# Reading a minibinder's interface with KefF

The binder covers a patch of loops, helices and strands on KefF, the ancillary protein of a bacterial glutathione-regulated potassium-efflux system. This surface offers a polar pocket, a glycine-containing loop, aromatic side chains and charges of both signs.

Target sequence: MSRKVLVLFAHPDLGTSRINRRMVEVLADLNDVTLHDLYAAYPDFNINVRLEQERCTAHDVLVFQHPFYWYSCPALLKQWMDEVLTFGWAYGSKGTALRGKKLLSAISTGGSAQAYTPEGFHGRRVEDLLMPFDQMARLCGMSYLPPFLFHATRGAQDHDIEIHATAYLGQITALRDDGSE

Starting binder, 63 residues: MLRSLADADAVDMDSNPLDLVAELGGENLTAEDEAVVQAYQDETHRRIRRARGLDPDEGARRR

Folding the sequences together gives this model.
Amino acid sequence: MSRKVLVLFAHPDLGTSRINRRMVEVLADLNDVTLHDLYAAYPDFNINVRLEQERCTAHDVLVFQHPFYWYSCPALLKQWMDEVLTFGWAYGSKGTALRGKKLLSAISTGGSAQAYTPEGFHGRRVEDLLMPFDQMARLCGMSYLPPFLFHATRGAQDHDIEIHATAYLGQITALRDDGSE
Amino acid sequence: MLRSLADADAVDMDSNPLDLVAELGGENLTAEDEAVVQAYQDETHRRIRRARGLDPDEGARRR
């Protein structure tokens, strides 16, 4: 049986997004892949914690898809983590709900791949800046996968976006269909 | 105007305004580049407020 993938999508302005919107669109017809648009569901930031926990429980792979805001994520995704990952559910001796699941970060950056090197403007690789997400995954018993990154968003041409979206579709499909992990 | 784009109002919420500083060459921005970053930041702010159902212009000041 294939794995189920939950994409927790956090973007405050989907309608004008070029990259993240296309990434969402290529997933629309996939079986066993659920797109959950947090900003559409919770424009008032009033998260239904029980429902979010049920949604996570029903899936084997979680994907955080978002732009890279201040070396992290949009505020609503952070609030989702703060409110949904509760003691006795996500962590603690009885908090086993996420154990054995996989977590993928699918992130867009305005900066180039070179900008995210020790020699570049940001001085750190994106993977190193994602250590808090890695640590959260570990505490909750999840495996944190290598991130899926789209760099240099503002200068991207349509064909670059399509190549990236096709690669994203392939990554998500592989996670869905990979019984060996 | 952005260096690689024709329109200074072409805000890209797929990234953060701090990356625009990196694209424009880092610390020693021209006055023109600074104005572009400021306009980008202001529009980013409006869109974040709109996403929360807030008045995007409340408390904002014309630049």

Every structure here is predicted, and every binding outcome is inferred from those models rather than measured. Each mutant is made from the running best, initially the starting binder, and compared with it. Mutations are always in the binder.

## D14->I and L18->V

What happens when loop residue D14 becomes isoleucine and L18, in helix 1, becomes valine?

Result: Predicted binding is much weaker. Binder D14 sits in the polar pocket, hydrogen bonding to target H11, S17 and N20 and the backbone of R18 and I19, while binder L18 rests against target W70. The mutant cannot be placed reliably. Isoleucine's lack of polar atoms is a likely cause, though valine may contribute.

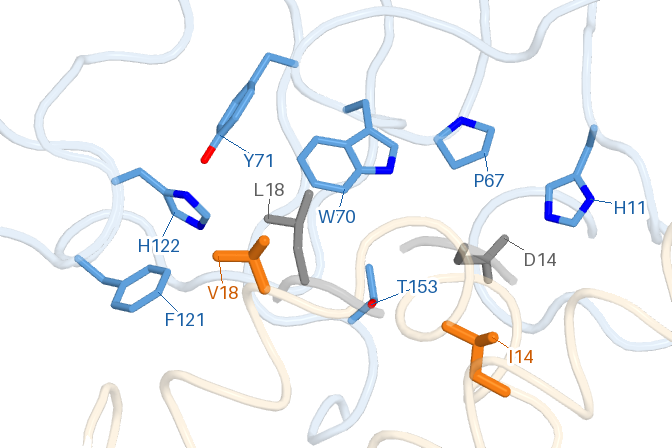
D14->I and L18->V on the earlier pose near target H11, W70 and T153, with old side chains gray, new ones orange and target residues blue. Only one of the repeated predictions is pictured each time, with dashes for its possible hydrogen bonds; the discussion ignores those that don't recur across predictions.

## D14->N

How does asparagine compare with aspartate in this loop?

Result: The mutation is computed to be strongly unfavorable, and no dependable bound arrangement emerges. Asparagine keeps aspartate's size but loses its charge and trades an acceptor oxygen for a donor group. The pocket around target S17 and N20 probably needs a carboxylate.

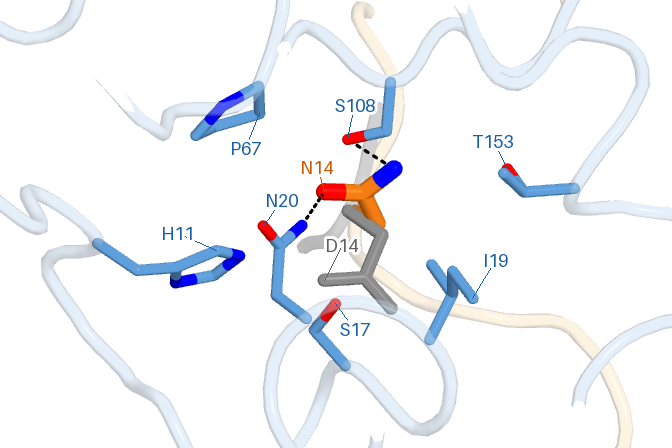
D14->N among target H11, S17, I19 and N20.

## M13->Y and D19->Y

What do tyrosines do at loop position 13 and helix 1 position 19?

Result: Predicted binding is far weaker. Binder M13 hydrogen bonds through its backbone to target H11 and Y69. Binder D19 bonds to target Y116, H122 and the backbone of G110 and G111. The mutant's placement is uncertain, but a bulky ring plausibly disrupts the D19 network.

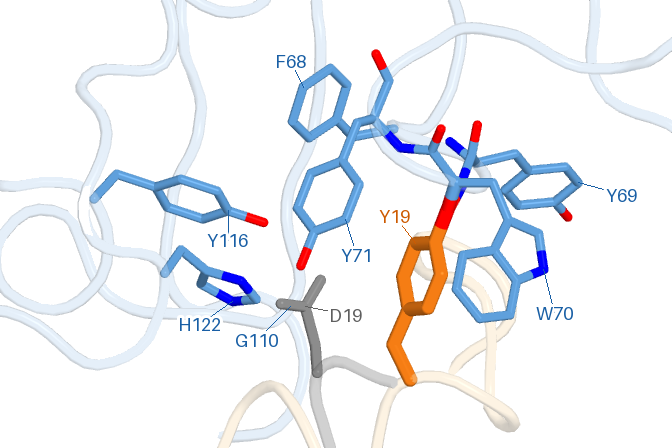
D19->Y near target G110, Y116 and H122.

## L18->Q, E27->L, T44->Q and E58->D

What follows from mutating all three helices and a loop together?

Result: Predicted binding is about the same, so the starting binder stays. Q18 meets target W70 as leucine does. L27 newly reaches target F121, Q44 grazes target Y69, and position 58 remains unengaged. Binder D19 and I48 add packing against target Y116 and P12, respectively. Extra contacts need not bring a net gain.

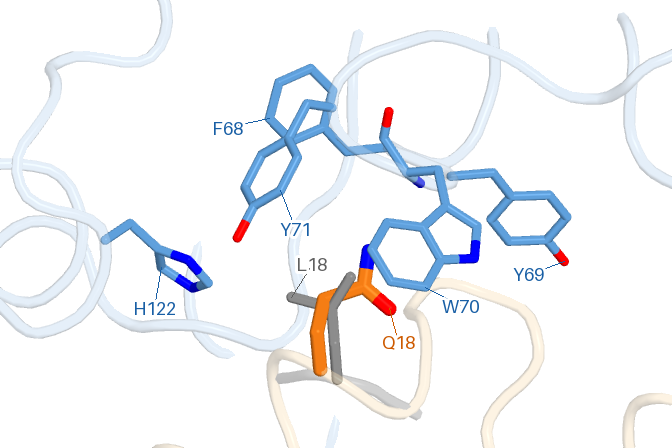
L18->Q beside target W70, Y71 and H122.

## L2->Y and Y40->M

Does it matter if the opening loop gains a tyrosine while helix 2 trades one for methionine?

Result: The pair is computed to be roughly neutral and is not kept. Position 2 has no lasting target contact either way, and M40 lies against target R154 as tyrosine does. Binder D12 gains contacts with target H11, S17 and R18, without evident benefit.

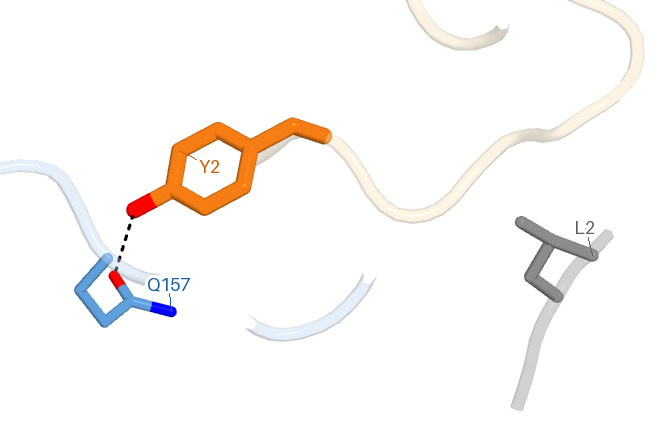
L2->Y near target Q157, with the old binder laid onto the new pose.

## L5->K, M13->V, D14->S and R52->A

How does the binder respond to three loop mutations and an alanine in helix 2?

Result: The set is computed to be highly unfavorable. Beforehand, binder L5 brushes target R154, M13 meets target H11 and D13, and R52 leans on target F45. Afterward, no trustworthy placement is found. Short, neutral serine probably cannot replace D14 in the pocket, consistent with the asparagine mutant, but its effect is not isolated.

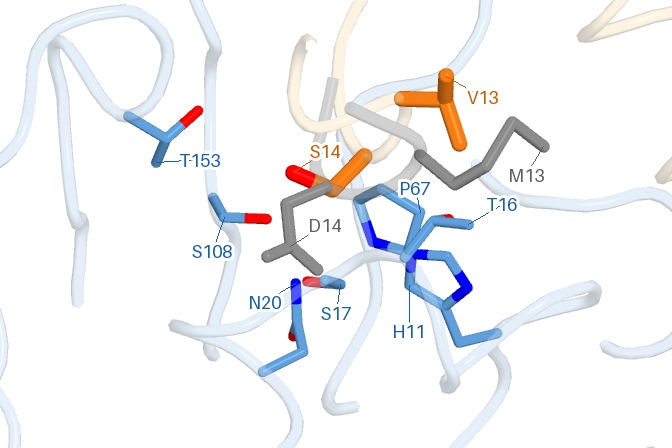
D14->S and M13->V near target H11, S17 and N20.

## E23->W

What if a helix 1 glutamate becomes tryptophan?

Result: Predicted binding is weaker. Binder E23 forms a salt bridge with target R154, whereas the mutant has no convincing docked position. Tryptophan can stack against arginine, but here that apparently does not replace charge pairing.

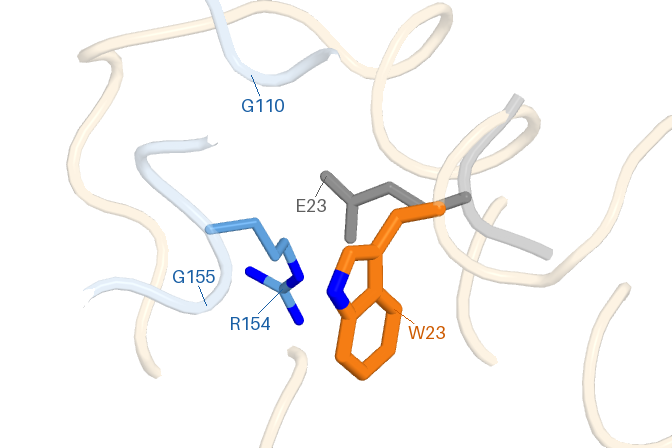
E23->W beside target G110, R154 and G155.

## L5->P, D19->S and V37->L

What comes of a loop proline, a serine in helix 1 and a leucine in helix 2?

Result: The combination is computed to be unfavorable, with its bound geometry unresolved. Binder L5 only skims target R154 and V37 has no stable target contact, so suspicion falls on D19->S. Serine may be too short to link the target's glycine loop with Y116 and H122.

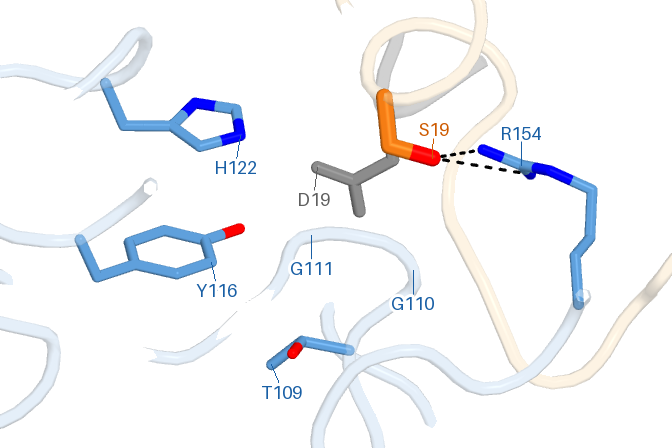
D19->S near target G110, G111, Y116 and H122.

## L18->I

Does moving a side-chain branch in helix 1 make a difference?

Result: Predicted binding is stronger, and this mutant becomes the running best. Leucine contacts target W70; isoleucine also reaches Y71 and H122. Binder D19 gains packing against target Y116, while binder Y40 loosens from target R154. The isomers are similarly hydrophobic, so a better fit to the aromatic patch is the likely explanation.

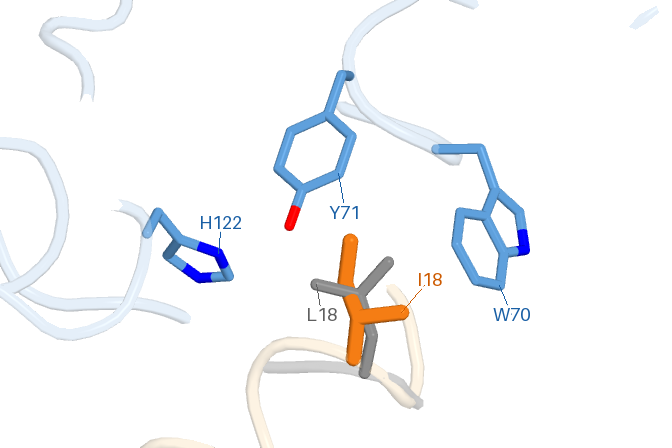
L18->I against target W70, Y71 and H122.

## Y40->H and T44->F

How do histidine and phenylalanine fare one turn apart on helix 2?

Result: The pair is computed to be favorable and is carried forward. H40, like the tyrosine, only grazes target R154. F44 settles against target Y69, where threonine makes no steady contact, and binder I48 gains target P12. The aromatic pairing plausibly helps, although this mutant cannot apportion the credit.

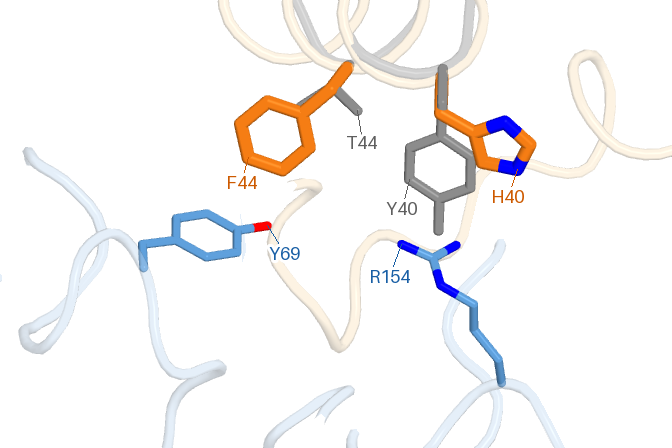
Y40->H and T44->F with target Y69 and R154.

## A6->M, A8->P, A39->L and A60->I

What happens when alanines change in the opening loop and helices 2 and 3?

Result: Predicted binding is stronger, and all four mutations join the running best. None of these positions steadily touches the target, before or after. Elsewhere, binder L5 closes onto target R154, and binder S15 hydrogen bonds to the backbone of target G110. The effect may be indirect, perhaps through loop shape.

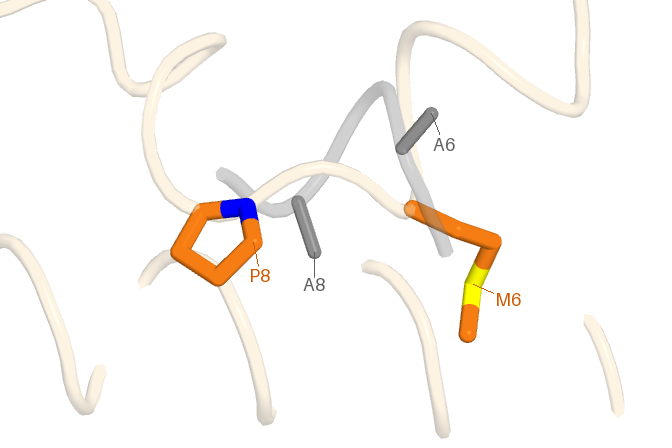
A8->P and A6->M, with no target residue near enough to draw.

## D12->A, S15->F, I18->F and R52->I

What does a more hydrophobic set do across the loop and helices 1 and 2?

Result: It is computed to be strongly unfavorable. A12 loses aspartate's hydrogen bonds to target T153 and the R154 backbone. F15 trades serine's bond to target G110 for packing against T109, G110 and R154. Binder A10 also loses its backbone bond to target R154, while positions 18 and 52 keep their partners. The lost hydrogen bonds probably outweigh the new packing.

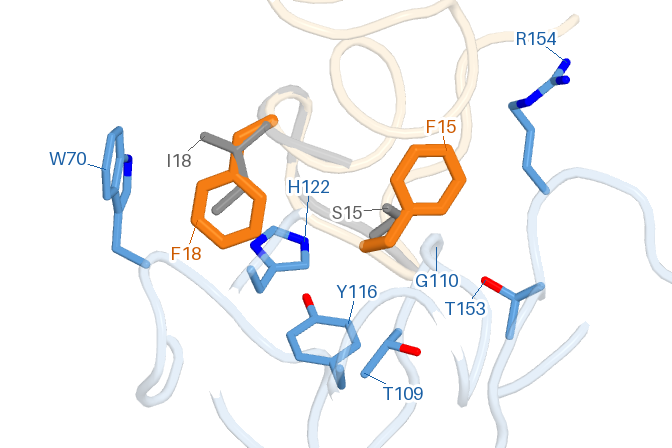
I18->F and S15->F near target W70, G110, H122 and R154.

## M1->R, S4->D and G59->F

Do mutations near the binder's two ends matter?

Result: They are computed to be favorable together and enter the running best. Neither the old nor the new residues hold a target contact, so the contacts do not explain this gain.

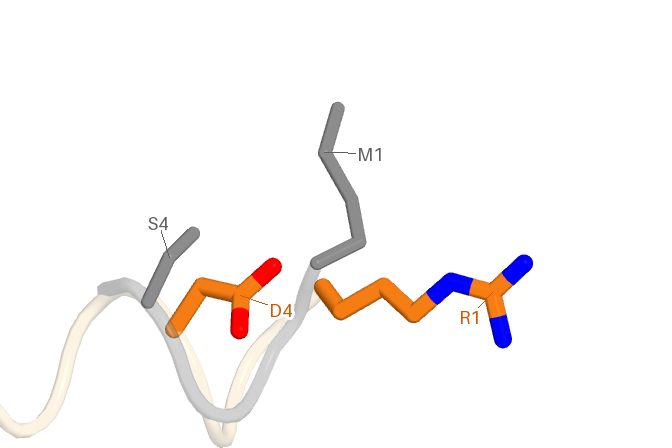
M1->R and S4->D, with no target residue within drawing range.

## F44->I and R47->L

How do two aliphatic side chains fare on helix 2?

Result: Predicted binding is much weaker. I44 loses phenylalanine's contact with target Y69, and L47 merely brushes target D13, arginine's salt-bridge partner. Binder H40, which in the running best now hydrogen bonds to target R154, loses that bond, and binder A51 leaves target Y39. Either mutation could be responsible.

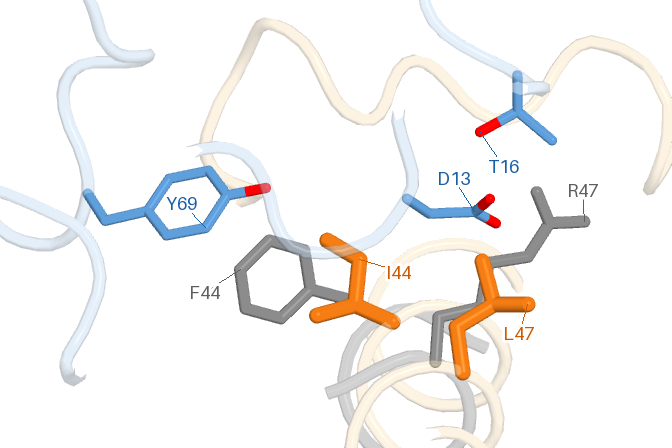
R47->L and F44->I near target D13, T16 and Y69.

## V21->S, F44->Y and R47->M

What about tyrosine and methionine at those positions, with serine in helix 1?

Result: This set is computed to be highly unfavorable. Y44 retains target Y69, and M47 lies against target P12, D13 and Y69, but the salt bridge disappears. S21 loses valine's contact with target F121, and binder S15 loses its bond to target G110. The missing charge, shared with the previous mutant, is a plausible but unisolated cause.

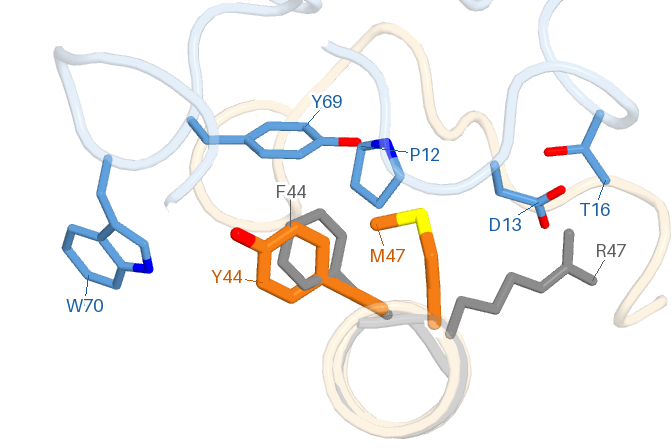
R47->M and F44->Y beside target P12, D13 and Y69.

## H40->Y

What happens when position 40 in helix 2 returns to tyrosine?

Result: Predicted binding is weaker, so histidine stays. Its hydrogen bond to target R154 gives way to simple packing. Binder L5 and A10 also lose contacts with that arginine, and S15 loses its bond to target G110. Although methionine and tyrosine seem interchangeable in the starting binder, a compact hydrogen-bond acceptor appears preferable here.

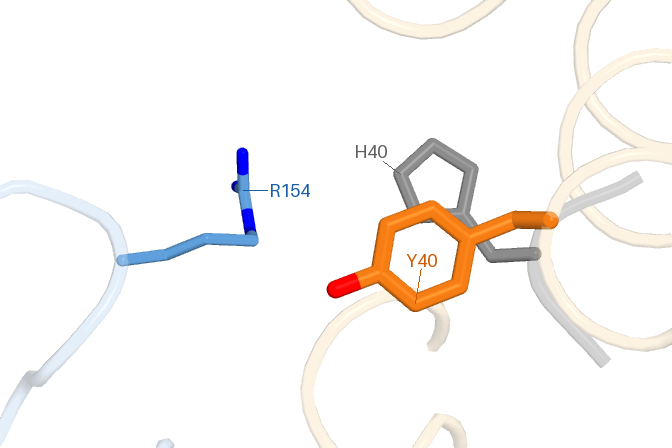
H40->Y beside target R154.

## D14->A, A22->K and R47->N

What follows from a loop alanine, a lysine in helix 1 and an asparagine in helix 2?

Result: Predicted binding is far weaker, and the complex cannot be modelled with confidence. Alanine removes the carboxylate from the polar pocket, lysine adds bulk and charge where binder A22 meets target F121, and asparagine cannot form a salt bridge with target D13. Each could contribute.

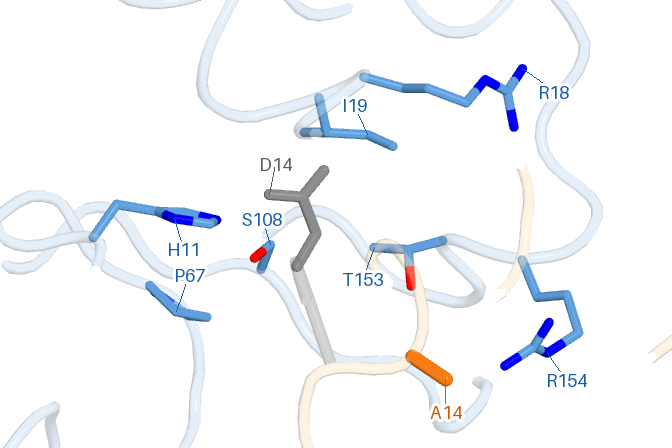
D14->A on the earlier pose near target H11, R18, I19 and S108.

## What KefF wants from a binder

The overall best design carries M1->R, S4->D, A6->M, A8->P, L18->I, A39->L, Y40->H, T44->F, G59->F and A60->I. Its predicted binding is much stronger than the starting binder's, and its interface is confidently modelled.

Final sequence: RLRDLMDPDAVDMDSNPIDLVAELGGENLTAEDEAVVQLHQDEFHRRIRRARGLDPDEFIRRR

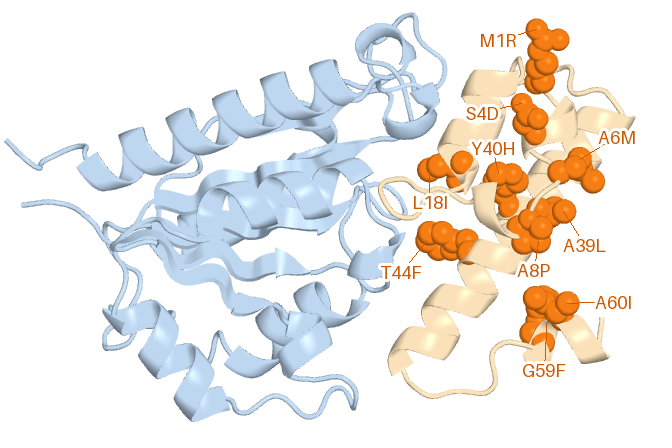
The final complex, with the target pale blue, the binder pale orange and side chains that differ from the start as orange spheres.

The predictions most clearly favor aspartate at binder position 14, in the pocket formed by target H11, S17 and N20. They also favor E23 and H40 as charged and hydrogen-bonding partners for target R154, and hydrophobic I18 against target W70, Y71 and H122.

With less certainty, because the evidence comes from combined mutations, they favor binder D19 and S15 at the target's glycine loop, D12 beside target T153, and positively charged R47 opposite target D13. The same caution applies to an aromatic ring at 44 against target Y69 and small nonpolar residues at 21 and 22 against target F121.

The predictions argue against neutralizing binder D14 or trading salt bridges and hydrogen bonds for hydrophobic bulk. They favor keeping those polar anchors and fitting nonpolar side chains to the aromatic surface around them.